Client: The target is an AraC effector-binding domain-containing protein, and its site mixes aromatic and aliphatic side chains with charged ones. How does a binder cover the greasy surface without leaving buried charges unpaired?

The target sequence is: MQPRIETIAAKTLVGMRLTMSLTHNRTSDLWRAFMPLRHQIANQLSTELISLQTYPAGYFDAFNPAVEFEKWALAEMSDVGNVPDKMQAFTLPGGLYAVFLDKGSSSDTRTIQYIFTTWLPASAYELDHRPHFEVLGANYKNADPHSEEEIWIPIRPKTMAIPI

The starting design, an 85-residue minibinder, is: DERARERLEELRRLLEQLERVLNRELGAAINPIMDKARRNIDDDDDPDDDDDDDDEEEAVKRVLREFARRLSVIRDAQSALRRLE

This is the structural model for those sequences.
């Protein structure tokens, strides 16, 4: 599996956020709140939705499923001047991304596993300290084995060679 | 021998950085694995959602085992290097 490599400008996104952890996962609550309100986003650039997470400093120092992070449900907007009442703006950093097409139902995580266990370690890249996210477009259907989404991984060239 | 010491210090720093990279990649992988089924955008979830919980747990375990294997190699190298210091 080969990603496409893209460089993008920063994007203005609008949506809702919740603080949560892996042991107290509130992702369903977030999307249940967001989806009925999404039509309030005037001037959406497309029907695509974005699932994104941000992490506090030190989150990755050790694996701890109780440490909190922030999850976002977002859409891209051409003009932030009309942010809906219960929503917030988010600036997605521009830069270099690896983009993977993920085909499969909501229970199929094999592409995600491949990216982080196989592709990324063997690539010339490492994760950059920007959010990674998923793009949920017209071919996305949560329980459908033919569902498609894009997985966007922020990358930078490796700063050190492994001397093996 | 100053040159050998410099190379060992460089290797120590590289191993520390590799460990940090692996911890970041592990955390970045686990989050979307646990979130994918929970997005519920269509509100058409199948009554068999319990099967999704088992698949998720096994996927998380698979990733954890792979990263634990990689981290143990790094930690063994770090321990060997400390015995030379």

Consultant: It has to match both shape and polarity. Here it uses its first helix, the following loop and part of its second helix. Every structure and effect on binding I describe is computed, a judgment of a predicted interface rather than a measurement.

Client: Binder F67, on the second helix, rests against target F116. What does F67I do?

Consultant: The predicted effect is negative. I67 has no consistent partner, and binder R24 loses its hydrogen bond to target H129. Isoleucine probably lacks the ring's reach. The starting design remains the reference, meaning the best so far, on which each variant is built.

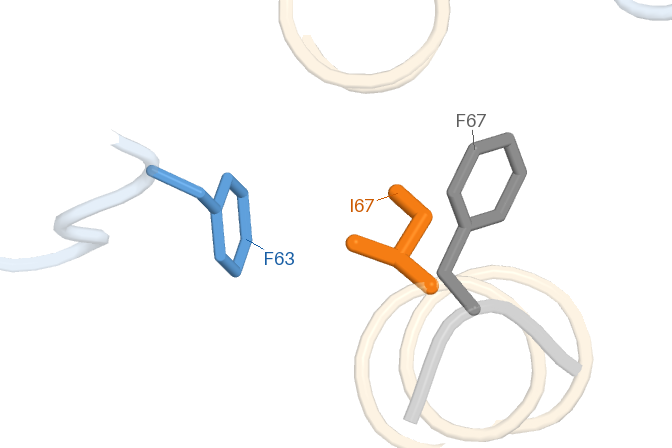
F67I is shown near target F63, with the old binder laid onto the new pose, the old side chain gray, the new one orange and target residues blue. Throughout, dashed lines are the polar contacts of just the one model drawn; the text follows the consensus of the predictions, so the two can differ.

Client: What about I33E, D35P and V63A together? On the first helix, I33 touches target T109 and I112, while D35 hydrogen-bonds to target T27 and forms a salt bridge with K71. V63, on the second, meets target Q113.

Consultant: That is a large predicted loss, with no reliable placement of the binder. Proline may disrupt the helix, and glutamate puts a charge against nonpolar surface, but the edits cannot be judged separately.

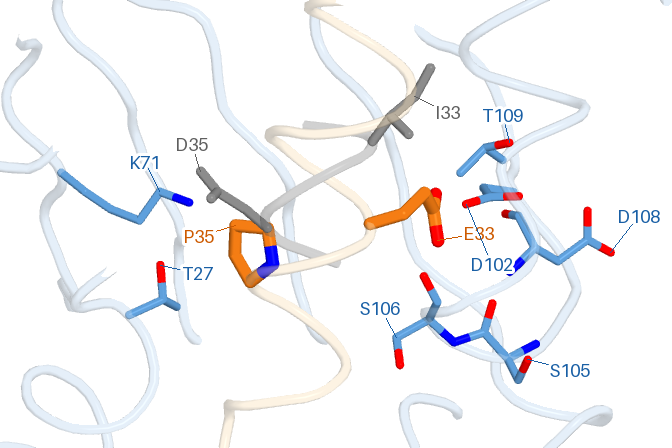
D35P and I33E appear with target T27, K71, D102 and T109.

Client: Take L18F, R39Y and D42E. First-helix L18 grazes target M160 and I162. In the loop, R39 lies against target W31 and L136 and pairs with E134 and E149, while D42 contacts target K141 and the N142 backbone.

Consultant: This variant is predicted to bind far worse, and its pose is uncertain. Losing arginine's salt bridges is a plausible cause, though the other edits may contribute.

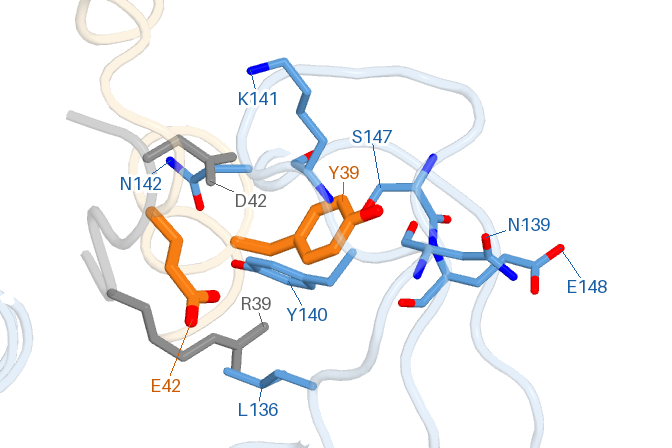
R39Y and D42E are laid onto the earlier design's pose beside target L136, K141 and N142.

Client: And D35T alone, replacing the aspartate that engages target T27 and K71?

Consultant: It is predicted to diminish binding sharply, and no dependable complex emerges. Threonine can hydrogen-bond but cannot balance the lysine's charge, which suggests that the salt bridge matters.

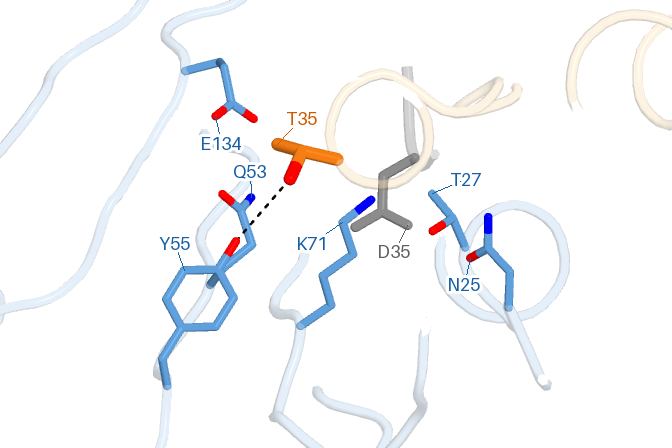
D35T is shown among target T27, Q53, K71 and E134.

Client: Binder N31, on the first helix, nestles against target Q53, Y55 and F69. How does N31R fare?

Consultant: The predicted effect is strongly negative. There is no trustworthy pose to inspect, but a long, positive side chain may be hard to fit among those rings.

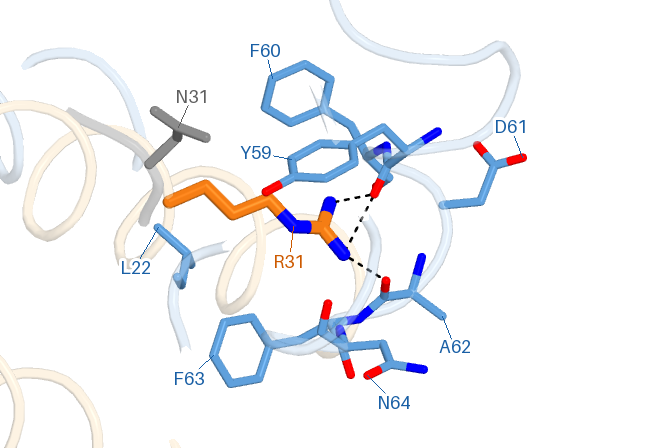
N31R is drawn with target L22, Y59, F60 and F63.

Client: On the same helix, binder E25 lies against target L120 and L127. What happens with E25I?

Consultant: A large predicted loss follows, and the binder's position is unresolved. Hydrophobicity alone seems insufficient beside these leucines. Isoleucine branches next to the backbone, which may suit neither the helix nor the reach required.

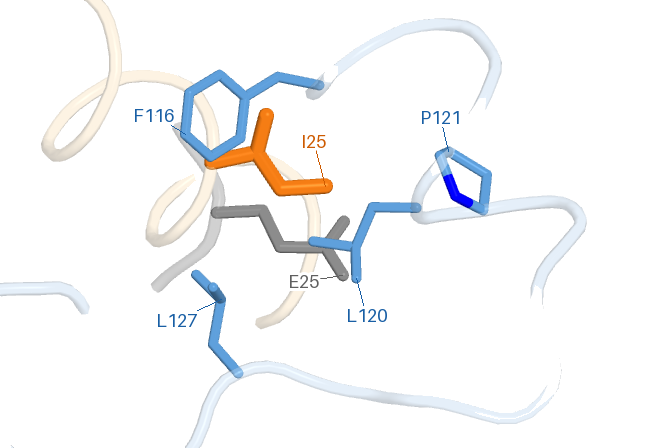
E25I appears beside target F116, L120, P121 and L127.

Client: Consider R38G, I41L and R69E. R38 ends the first helix, touching target N25 and T27 and bonding backbone to backbone with S28. Loop residue I41 meets target W31, M35, L136 and Y140. Second-helix R69 has no regular partner.

Consultant: Predicted binding is much worse, with no credible pose. Glycine could loosen the helix end, and leucine could fit the hydrophobic patch poorly, but neither is tested alone.

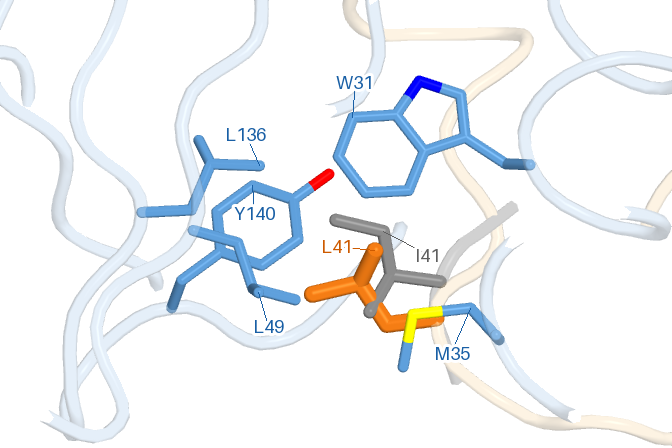
I41L is shown with target W31, M35, L136 and Y140.

Client: Binder Q17, on the first helix, hydrogen-bonds to target T159 and touches M160. What does Q17Y do?

Consultant: It brings a predicted gain. Tyrosine keeps the contact with target M160 while lying against E126 and hydrogen-bonding to it. A broad ring with a polar tip probably suits this mixed surface, even though binder E66 and R70 give up some packing. This variant becomes the reference.

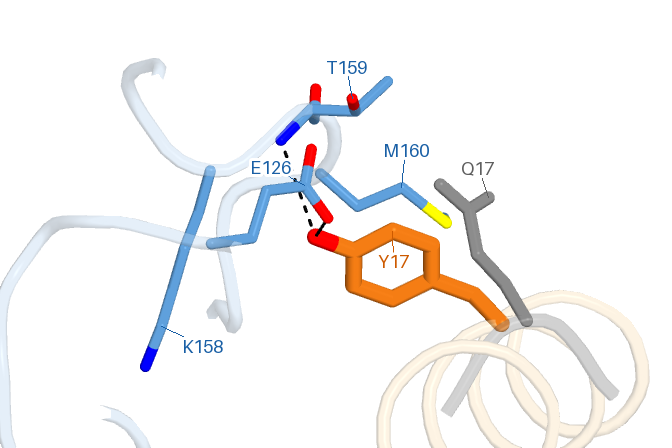
Q17Y is drawn beside target E126, K158, T159 and M160.

Client: With Y17 in place, what about R24I, N31F and L64F? First-helix R24 touches target F60, L127 and H129, close to the like charge of R156. N31 now meets target Q53 and F69 and hydrogen-bonds to K71. Second-helix L64 touches target F63.

Consultant: Together they are predicted to diminish binding greatly, leaving no reliable arrangement. As with N31R, bulk at position 31 may be the trouble, though the other edits cloud that reading.

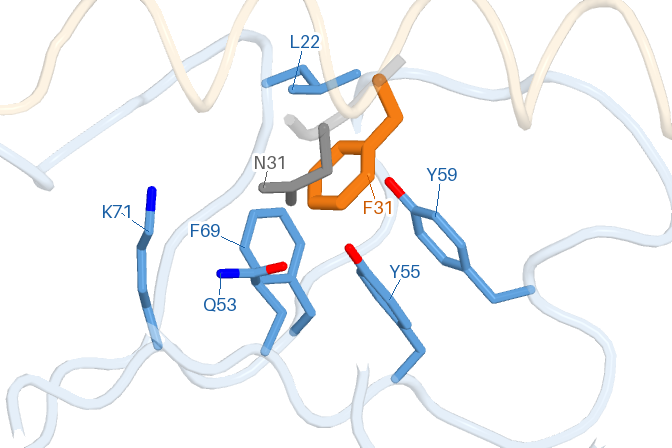
N31F appears among target Q53, Y55, F69 and K71.

Client: Binder V21, on the first helix, only brushes target E126. How does V21F compare?

Consultant: It is predicted to bind far worse. The ring reaches target P121, E126 and K158, and binder E25 also gains contact with target P121. These added contacts do not explain the loss.

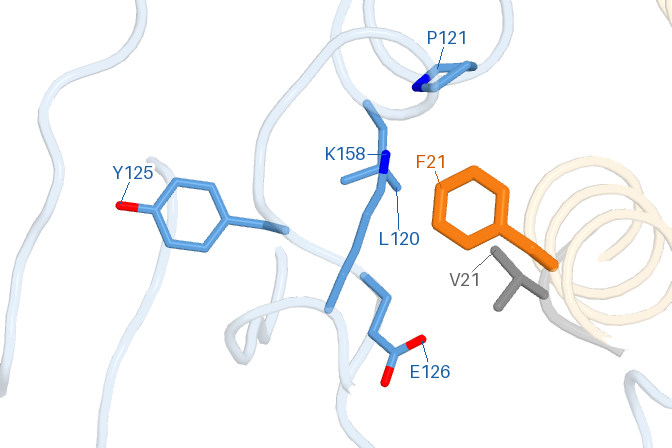
V21F is shown with target P121, E126 and K158.

Client: What of E6R, I41K and D42Y? First-helix E6 has no lasting target contact, I41 sits against target W31, M35 and Y140, and D42 bonds to the backbone of target N142.

Consultant: The predicted loss is large, and the binder cannot be placed with confidence. Lysine would bring charge into a hydrophobic patch, which is one possible cause among the combined edits.

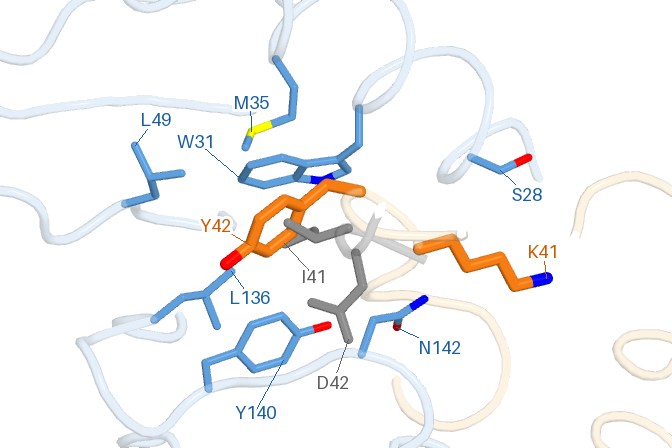
I41K and D42Y are drawn with target W31, M35, Y140 and N142.

Client: And D35S? In this reference, D35 hydrogen-bonds to target T27 and S51 and pairs with K71, although the target's negative E134 is nearby.

Consultant: The predicted effect is again strongly negative, without a settled pose. Serine, like threonine, removes the charge. Pairing with the lysine seems to outweigh any repulsion from the glutamate.

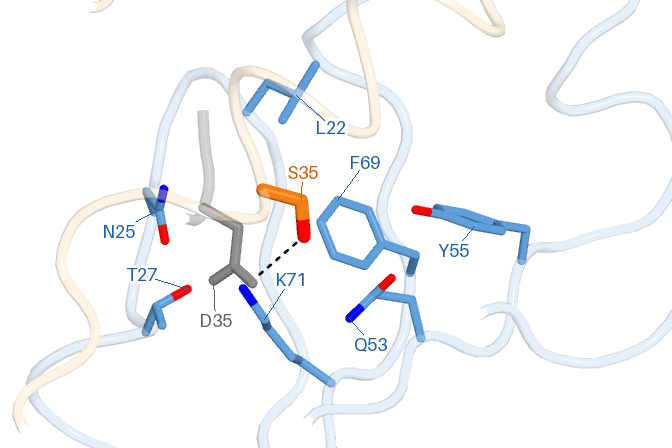
D35S appears with target T27, Q53, Y55 and K71.

Client: Suppose A28T, M34V and D42Y come together. On the first helix, A28 touches target F116 and M34 touches target L22. D42 has its bond to target N142.

Consultant: That variant is predicted to bind much worse, and its geometry is uncertain. Threonine and valine both favor helices less than the residues they replace, and threonine may crowd the target's ring. D42Y has not appeared alone, so its share is unknown.

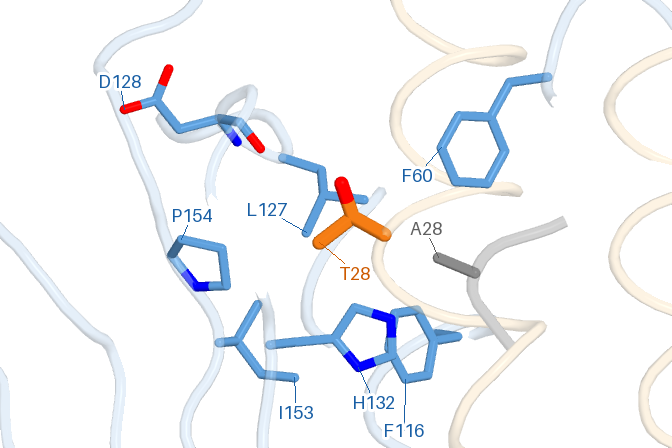
A28T is laid onto the earlier design's pose near target F60, F116 and H132.

Client: How about E25M, P32Q and N40G? Here E25 touches target L120, first-helix P32 meets target I112 and H132, and loop residue N40 skims target N142.

Consultant: The combination is predicted to boost binding. M25 spreads across target F116, L120, P121 and L127. Q32 lies against target I112 and F116 and hydrogen-bonds to H132 and E134, while G40 still only skims N142. Binder N31 also trades its hydrogen bond from target K71 to Y59.

Flexible methionine plausibly follows the hydrophobic surface, while glutamine may both satisfy polar groups and relieve a proline's strain on the helix. No single edit can take the credit. All three join Y17 in the new reference.

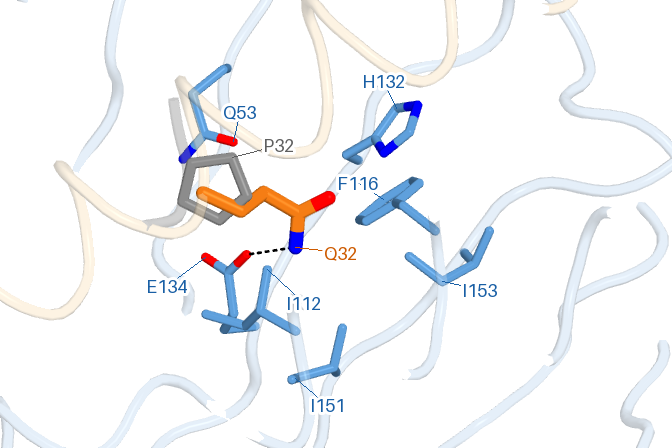
P32Q is shown among target I112, F116, H132 and E134.

Client: Binder D35 now hydrogen-bonds to target S51 and retains its salt bridge with K71. What does D35Y do?

Consultant: It gives a predicted loss. Tyrosine rests against target T27, Q53 and K71, but the salt bridge is gone, as is the bond from binder Q32 to target H132. Packing may partly compensate, yet every replacement tried here points to a preference for the negative charge.

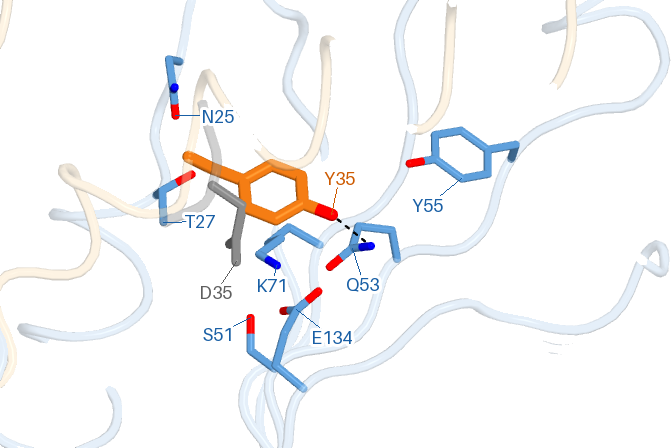
D35Y is drawn with target T27, S51, Q53 and K71.

Client: Take N31A, R38E and I74A. N31 touches target L22 and Y55 and bonds to Y59. R38 contacts target N25, T27 and the S28 backbone. Second-helix I74 has no consistent partner.

Consultant: The predicted effect is strongly negative. A31 loses the hydrogen bond and hardly reaches target L22 and Y55. E38 keeps the backbone bond but loses target T27. Alanine may be too small where arginine and phenylalanine seem too large, although this variant does not isolate it.

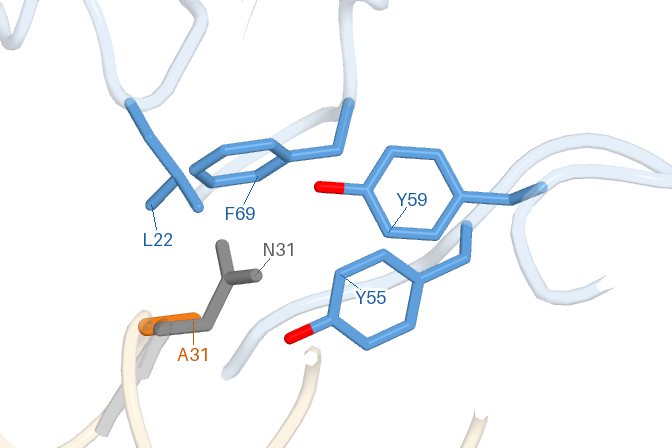
N31A appears beside target L22, Y55, Y59 and F69.

Client: What about M25I, A37G and R70T? M25 covers target F116, L120, P121 and L127, and first-helix A37 grazes target S106. Second-helix R70 leans on target T117 and bonds to its backbone.

Consultant: They produce a large predicted loss. I25 keeps only target F116 and L120, T70 has no stable contact, and G37 still grazes S106. Binder D42 regains contacts with target K141 and N142, evidently without making up the difference. Isoleucine's reduced coverage fits the E25I result, but the lost arginine or a helix loosened by glycine could also matter.

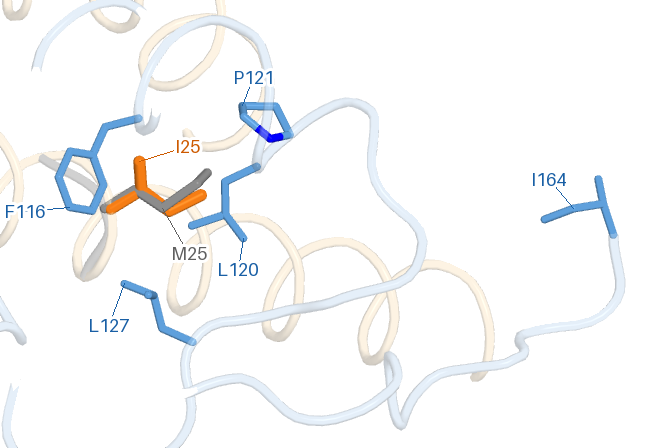
M25I is shown with target F116, L120, P121 and L127.

Client: Which design comes out best overall?

Consultant: The one carrying Q17Y, E25M, P32Q and N40G. It is predicted to bind far better than the start, with a confidently modelled interface.

Its sequence is: DERARERLEELRRLLEYLERVLNRMLGAAINQIMDKARRGIDDDDDPDDDDDDDDEEEAVKRVLREFARRLSVIRDAQSALRRLE

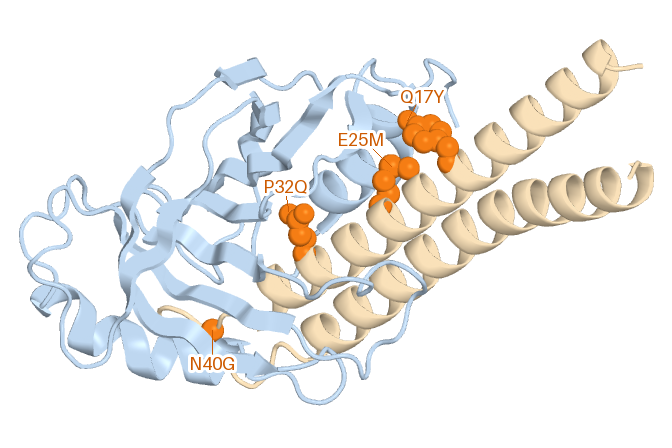
The whole final complex shows the target in pale blue and the binder in pale orange, with side chains that differ from the start as orange spheres.

Client: So what does this target want from a binder?

Consultant: The predictions favor a first helix that interleaves hydrophobic packing with specific polar partners. The clearest single-edit evidence supports tyrosine at binder position 17, against target E126 and M160, and aspartate at 35, paired with target K71. Position 31 seems to want a compact polar side chain such as asparagine. Flexible methionine at 25 and hydrogen-bonding glutamine at 32 are favored as a set with glycine at 40.

In the binder's loop, the models keep R39 between target E134 and E149, and hydrophobic I41 against target W31, M35 and Y140, though support for both comes from combined edits. On the second helix, phenylalanine is preferred to isoleucine at 67, and R70 reaches the backbone of target T117.

The predictions argue against removing the charge at binder position 35, and against isoleucine at 25, arginine at 31 or phenylalanine at 21. Extra bulk or hydrophobicity appears useful only where the shape fits and the important polar pairings survive.